# A nanobody against the helical face of CopY

A phenylalanine was the most distinctive residue of this site on CopY, a bacterial transcriptional repressor: in the starting complex, side chains from every CDR of the nanobody gathered around its ring.

The target sequence: MSRPAGEELSRRERQMMDVVYRLGRATAADVQQAIPDPPSYSAVRAILRILEEKGHLKHEQDGPRYVFLPKVSRERARRSALRQLVQTFFEGSTAQAVAALLGEPDAKLSDEEIGRLAILIAQARKEDR

The starting nanobody: QVQLQESGGGLVQAGGSLRLSCAASGRTISGYTMGWFRQAPGKEREFVAAISPIGGVTKYVDSVKGRFTISRDNSKNTVYLEMNSLKPEDTAVYYCGAQSILFAGPFTVESFAYWGQGTQVTVSS

Numbering runs sequentially along each chain and follows no antibody scheme. All structures and binding outcomes here were computed by a model, and none was measured.

That phenylalanine, F89, formed a largely nonpolar patch with target L85, T88, F90 and L101. The nanobody also covered a more polar target helix bearing R11, R14, D18, Y21 and R22. Each mutant was made from, and compared with, the best nanobody so far, called the baseline.

## CDR2 and the flanks of CDR3

The first mutant combined S to A at position 52 with T to Y at position 58, and its predicted binding was stronger. Binder A52 lay against target F89 as the serine had, while residue 58 only grazed the ring in either form. Elsewhere, binder Y32 gained packing on target D18, and binder I101 left target L85. Removing a hydroxyl beside an aromatic ring may have helped, though this pair could not show which change mattered. Both entered the baseline.

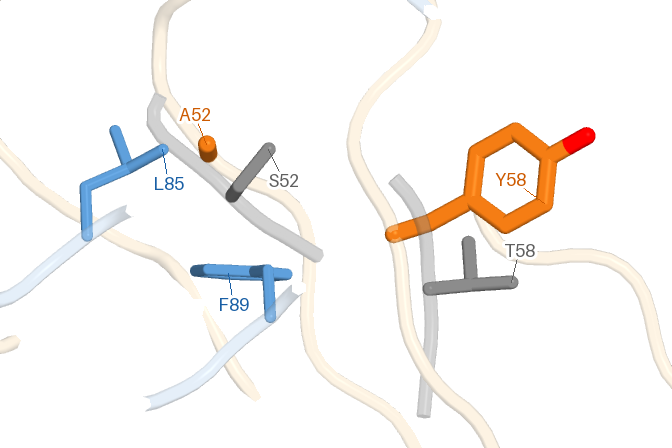
S to A at position 52 and T to Y at position 58 near target L85 and F89, with old side chains gray, new ones orange and target residues blue. Throughout, dashed lines are the polar contacts of just the one model drawn; the discussion ignores those that don't recur across predictions.

Changing F to Y at position 112 lowered predicted affinity. Neither ring did more than brush target R11, so the effect was probably indirect. Binder Y32 lost its hydrogen bond and packing with target D18, which binder S100 and I101 engaged instead.

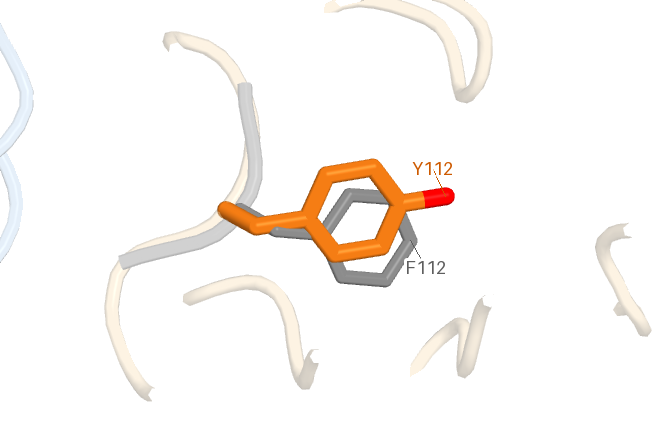
F to Y at position 112, with no target residue close enough to be drawn.

G to L at position 55, together with F to L at position 112, was predicted to impair binding severely. Binder G55 had sat at the edge of target L101 and E104, and binder F112 had also been peripheral. The mutant could not be placed confidently, leaving no contacts to explain the loss.

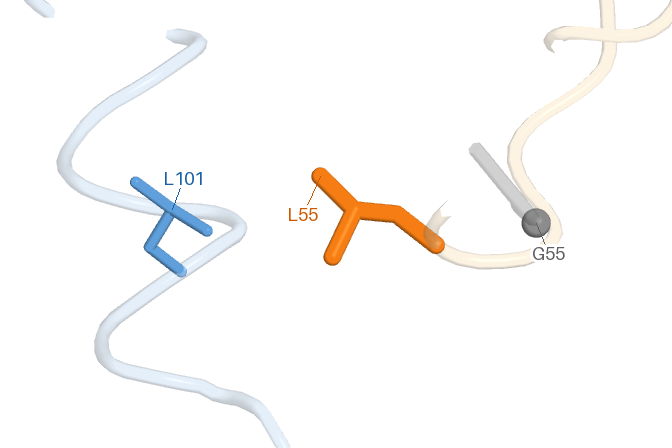
G to L at position 55, beside target L101.

With F to Y at position 107, predicted binding was weaker. The phenylalanine had rested on target T88 and F89, whereas the tyrosine scarcely reached F89, and binder A52 lost its contact with that ring too. The added hydroxyl seemed a poor fit for this close, nonpolar packing.

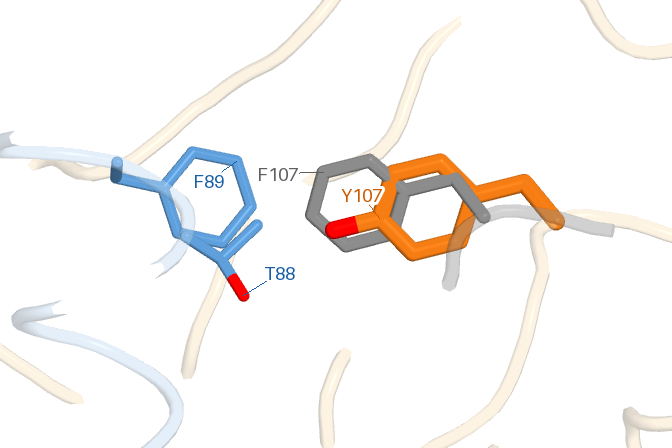
F to Y at position 107, with target T88 and F89.

Pairing A to L at position 104 with F to L at position 107 was predicted to destabilize the complex. Binder residue 104 traded target Q84 for A81 and L85. Binder L107 kept target T88 but gave up F89, while binder K59 gained a hydrogen bond to the T88 backbone. The lost aromatic contact may have outweighed the gains, but neither change was isolated.

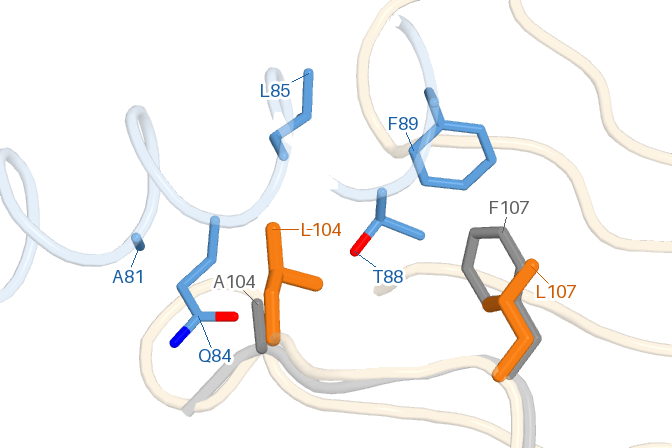
A to L at position 104 and F to L at position 107, among target A81, Q84, L85, T88 and F89.

Next came A to L at position 50 and E to S at position 110, a combination expected to reduce affinity. The small alanine had touched target F89, yet the leucine found no stable partner. Binder S110 hydrogen-bonded to target E8, where the glutamate had made only glancing contacts, but the backbones of binder F103 and S111 lost their hydrogen bonds to target R14. The cost could have come from either site.

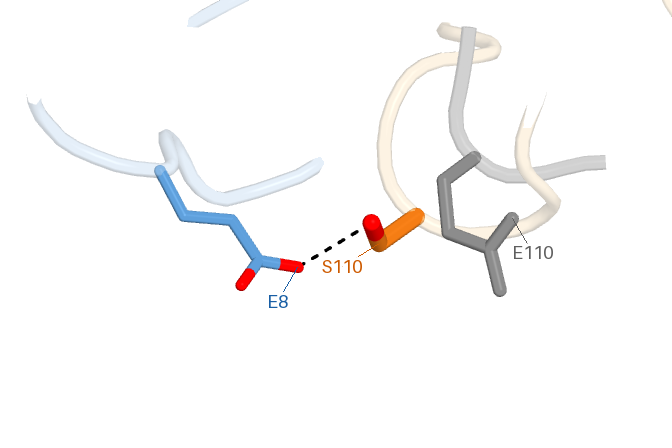
E to S at position 110, beside target E8.

V to P at position 57 plus F to L at position 107 gave lower predicted affinity. Proline preserved the valine's contacts with target F89 and F90. Binder L107 again held target T88 without F89, and binder S111 lost its backbone bond to target R14. Thinner packing around F89 was one plausible cause, and a constrained CDR2 backbone another.

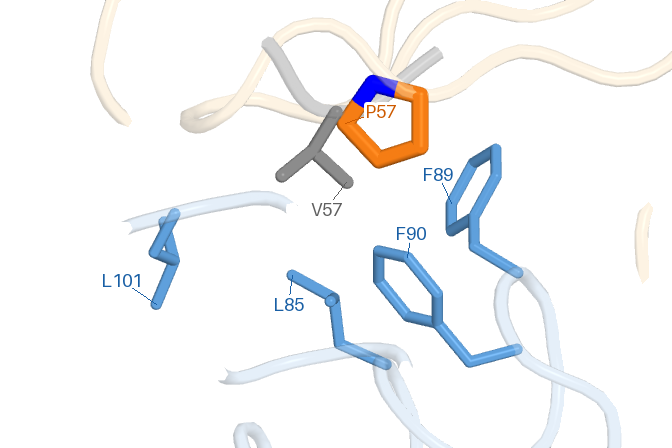
V to P at position 57, with target L85, F89, F90 and L101.

## CDR3 and the helix around target D18

For Y to K at position 58 with Y to A at position 114, predicted binding was far weaker, and no reliable arrangement of the complex emerged. Binder Y58 had been marginal, but Y114 had lain across target Q15, D18 and P36 and hydrogen-bonded to D18. Alanine supplies neither the ring nor the hydroxyl, making that change the likelier cause, though it was never tested alone.

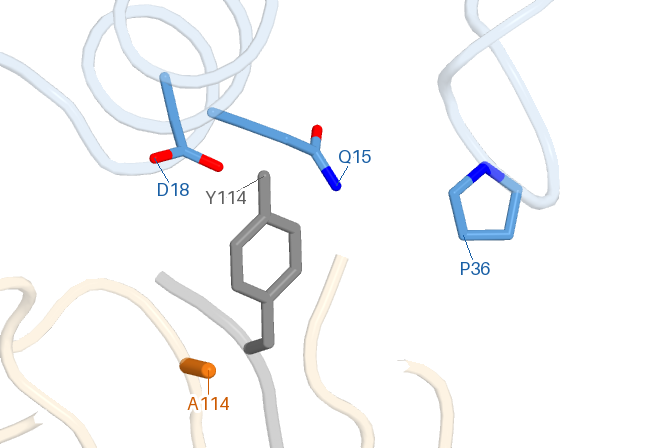
Y to A at position 114, with target Q15, D18 and P36.

A mutant carrying G to S at position 105 and F to Y at position 112 was predicted to impair binding. Serine lost the glycine's faint contact with target T88, and tyrosine only skimmed target R11 and R14. Despite new contacts from binder I54 and S100, binder Y32 stopped packing on target D18, and binder L102 left target A77 and R78. Similar losses in the earlier Y112 mutant suggested that this tyrosine subtly reseated the loops.

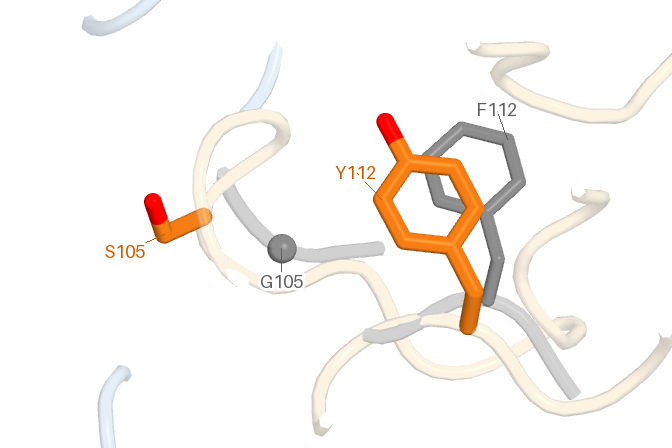
F to Y at position 112 and G to S at position 105, with no target residue near enough to be drawn.

The single change of F to L at position 103 was expected to enhance affinity. Leucine retained the backbone hydrogen bond to target R14 and the packing on M17 and Y21, and added packing against R14 and D18. Charged side chains have nonpolar stems, and a compact, branched residue probably nestled among them better than a flat ring. L103 joined the baseline.

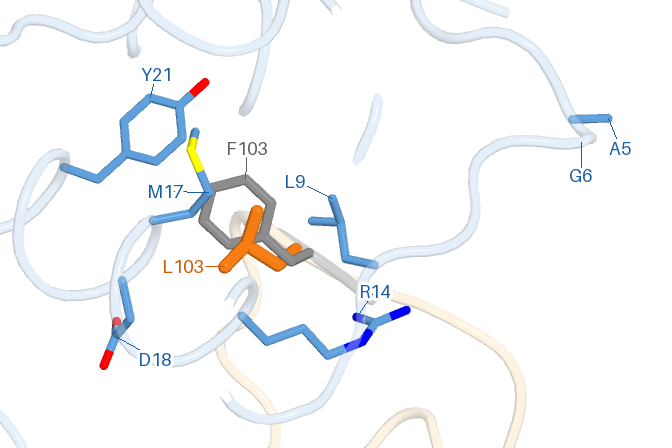
F to L at position 103, with target A5, G6, L9, R14, M17, D18 and Y21.

## The rim of the nonpolar patch

I to F at position 51 made predicted affinity much lower. Both residues had only fleeting contact with target F89. Binder K59 lost a salt bridge to target E91, although new contacts appeared, including a backbone hydrogen bond from binder G55 to target E104. These shifts hardly explained so large a drop. This position usually faces the nanobody core, where a bulkier ring may have distorted CDR2.

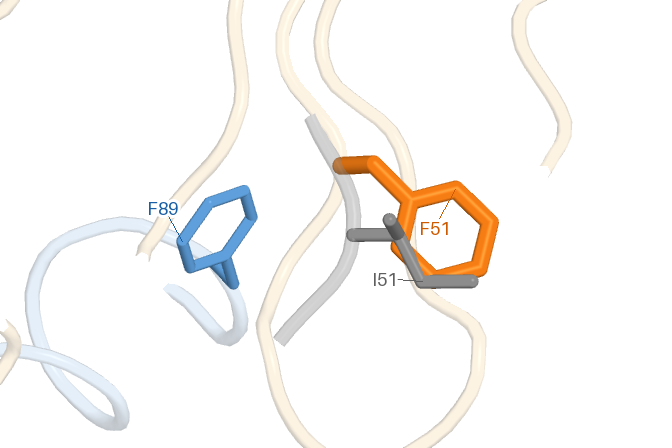
I to F at position 51, near target F89.

Together, S to G at position 100 and G to L at position 105 were predicted to destabilize the complex greatly. Binder residue 100 stayed at the margin of target D18, while binder L105 now pressed on target T88. The whole nanobody shifted, bringing its L103 onto target L85 and breaking the packing of its Y32 on target D18 and its A50 on target F89, along with the K59 salt bridge. Possibly the leucine found room only by displacing the binder.

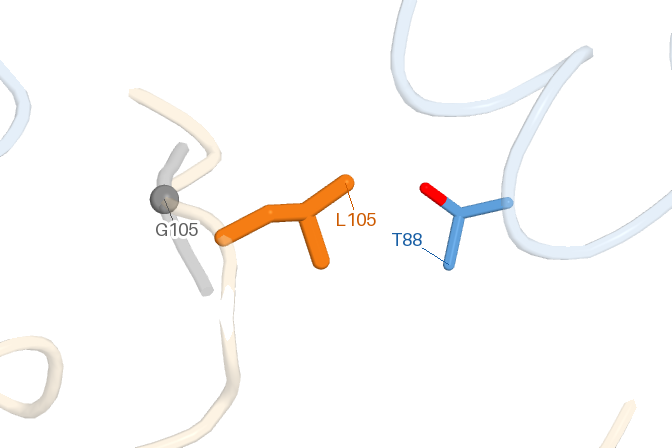
G to L at position 105 beside target T88, with the old binder laid onto the new pose.

Combining V to P at position 57 with A to L at position 104 weakened predicted binding. Proline kept target F89 and F90 but lost L101, which the valine reached in this baseline. Leucine added target L85 to the alanine's contacts with A81 and Q84, and binder K59 lost its salt bridge. As before, extra packing at position 104 brought no net gain in a paired mutant.

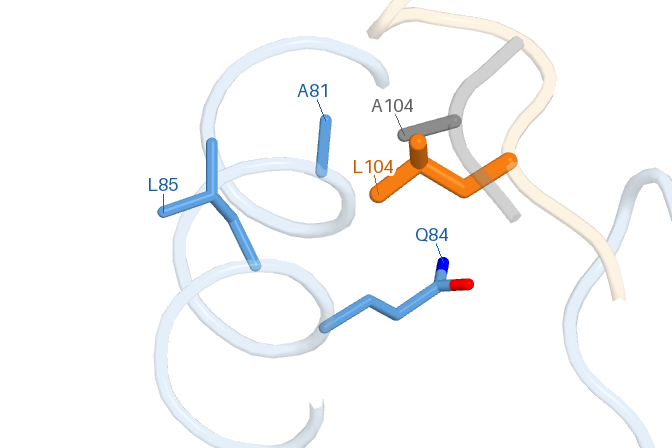
A to L at position 104, with target A81, Q84 and L85.

On its own, I to Y at position 54 was expected to reduce affinity. Isoleucine had leaned on target L101, whereas tyrosine made no lasting contact. This edge of the patch apparently suited an aliphatic side chain better than a long ring with a polar tip.

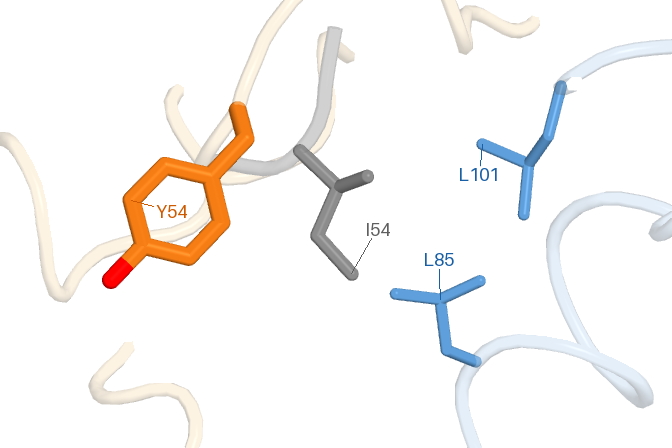
I to Y at position 54, with target L85 and L101.

## The target's arginines and the surroundings of F89

With R to D at position 27 and S to E at position 111, predicted affinity was far lower. Binder R27 had lain against target R22 despite their like charges, but the aspartate made no steady contact at all. Binder E111 formed salt bridges with target R3 and R14, where serine had hardly reached R14. Meanwhile binder L103 lost its backbone bond to R14, and binder Y32 let go of target D18. The new charge pairs seemed to come at the expense of more valuable contacts.

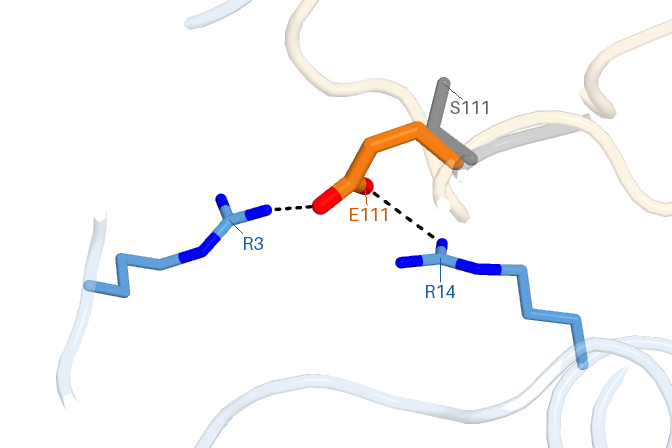
S to E at position 111, with target R3 and R14.

R to I at position 27, made with F to L at position 107, was predicted to stabilize the complex. Isoleucine kept the packing on target R22 without the positive charge, and binder Y32 gained a hydrogen bond to that arginine. This time binder L107 reached both target T88 and F89. Binder K59 exchanged its salt bridge for a bond to the T88 backbone, and binder I101 returned to target L85. Since L107 had appeared only in losing pairs before, relief of charge repulsion was the more likely explanation, although unproven. Both changes were carried forward.

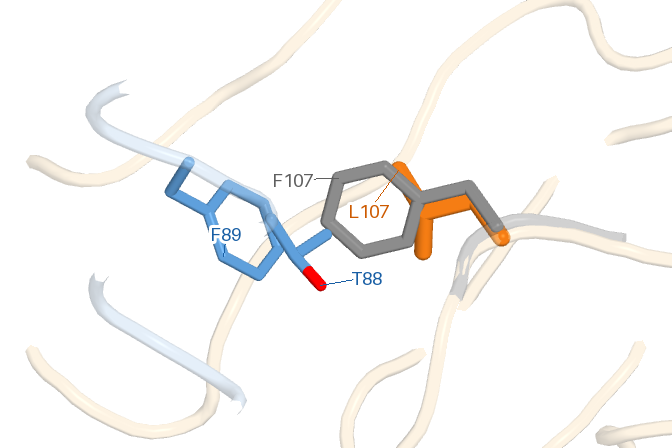
F to L at position 107, with target T88 and F89.

Reverting Y to T at position 58 left predicted binding about the same, and the baseline kept its tyrosine. Either residue merely grazed target F89. This suggested that A52 had driven the first gain, although the background had since changed.

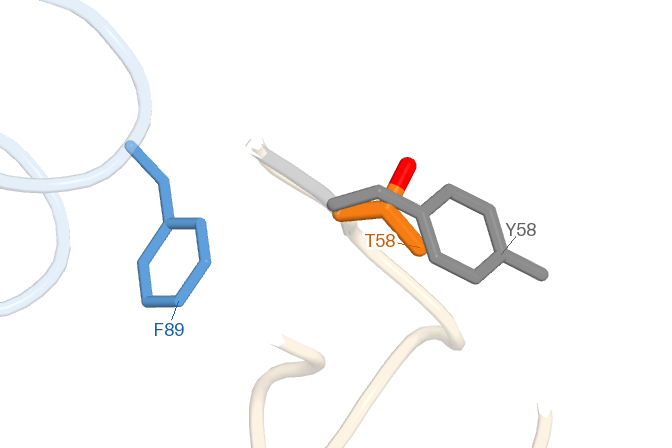
Y to T at position 58, near target F89.

When Y to T at position 58 was joined by S to H at position 111, predicted affinity was essentially unchanged. Residue 58 remained peripheral. Histidine went beyond the serine's light touch, packing on target R14 and hydrogen-bonding to target E8, but these contacts brought no evident benefit, and neither change was kept.

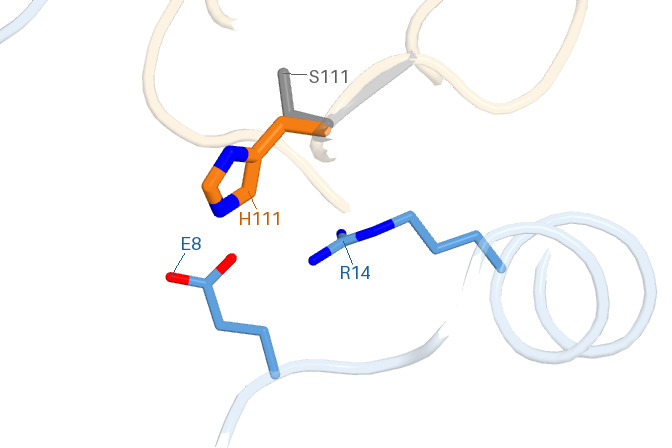
S to H at position 111, with target E8 and R14.

## The interface as a whole

The best design overall: QVQLQESGGGLVQAGGSLRLSCAASGITISGYTMGWFRQAPGKEREFVAAIAPIGGVYKYVDSVKGRFTISRDNSKNTVYLEMNSLKPEDTAVYYCGAQSILLAGPLTVESFAYWGQGTQVTVSS

It carried R to I at position 27, S to A at position 52, T to Y at position 58, and F to L at positions 103 and 107. Its predicted binding was far stronger than that of the starting nanobody, and its interface was modelled with confidence.

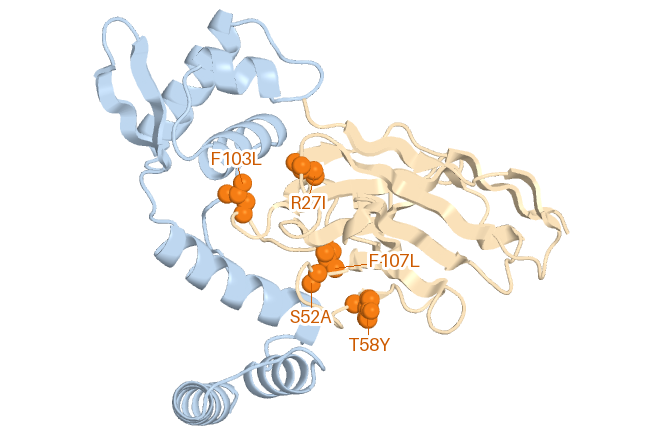
The final complex, with the target pale blue, the binder pale orange and side chains that differ from the start as orange spheres.

On the target's nonpolar patch, the predictions favored close packing by modest side chains: binder A50, A52 and V57 around F89, binder I54 on L101, and leucine or phenylalanine at position 107 against T88 and F89. Along the polar helix, they favored leucine at position 103 among target R14, M17 and D18, binder tyrosines 32 and 114 bonding to target D18 and R22, and probably an uncharged, nonpolar residue at position 27 beside R22.

They argued against tyrosine at binder positions 54, 107 and 112 and phenylalanine at 51. Less certainly, since these changes came in pairs, they disfavored enlarging positions 50, 55, 104 and 105, proline at 57, and acidic residues at 27 and 111. New contacts generally did not pay when the hold on target F89, D18 or R14 loosened in exchange.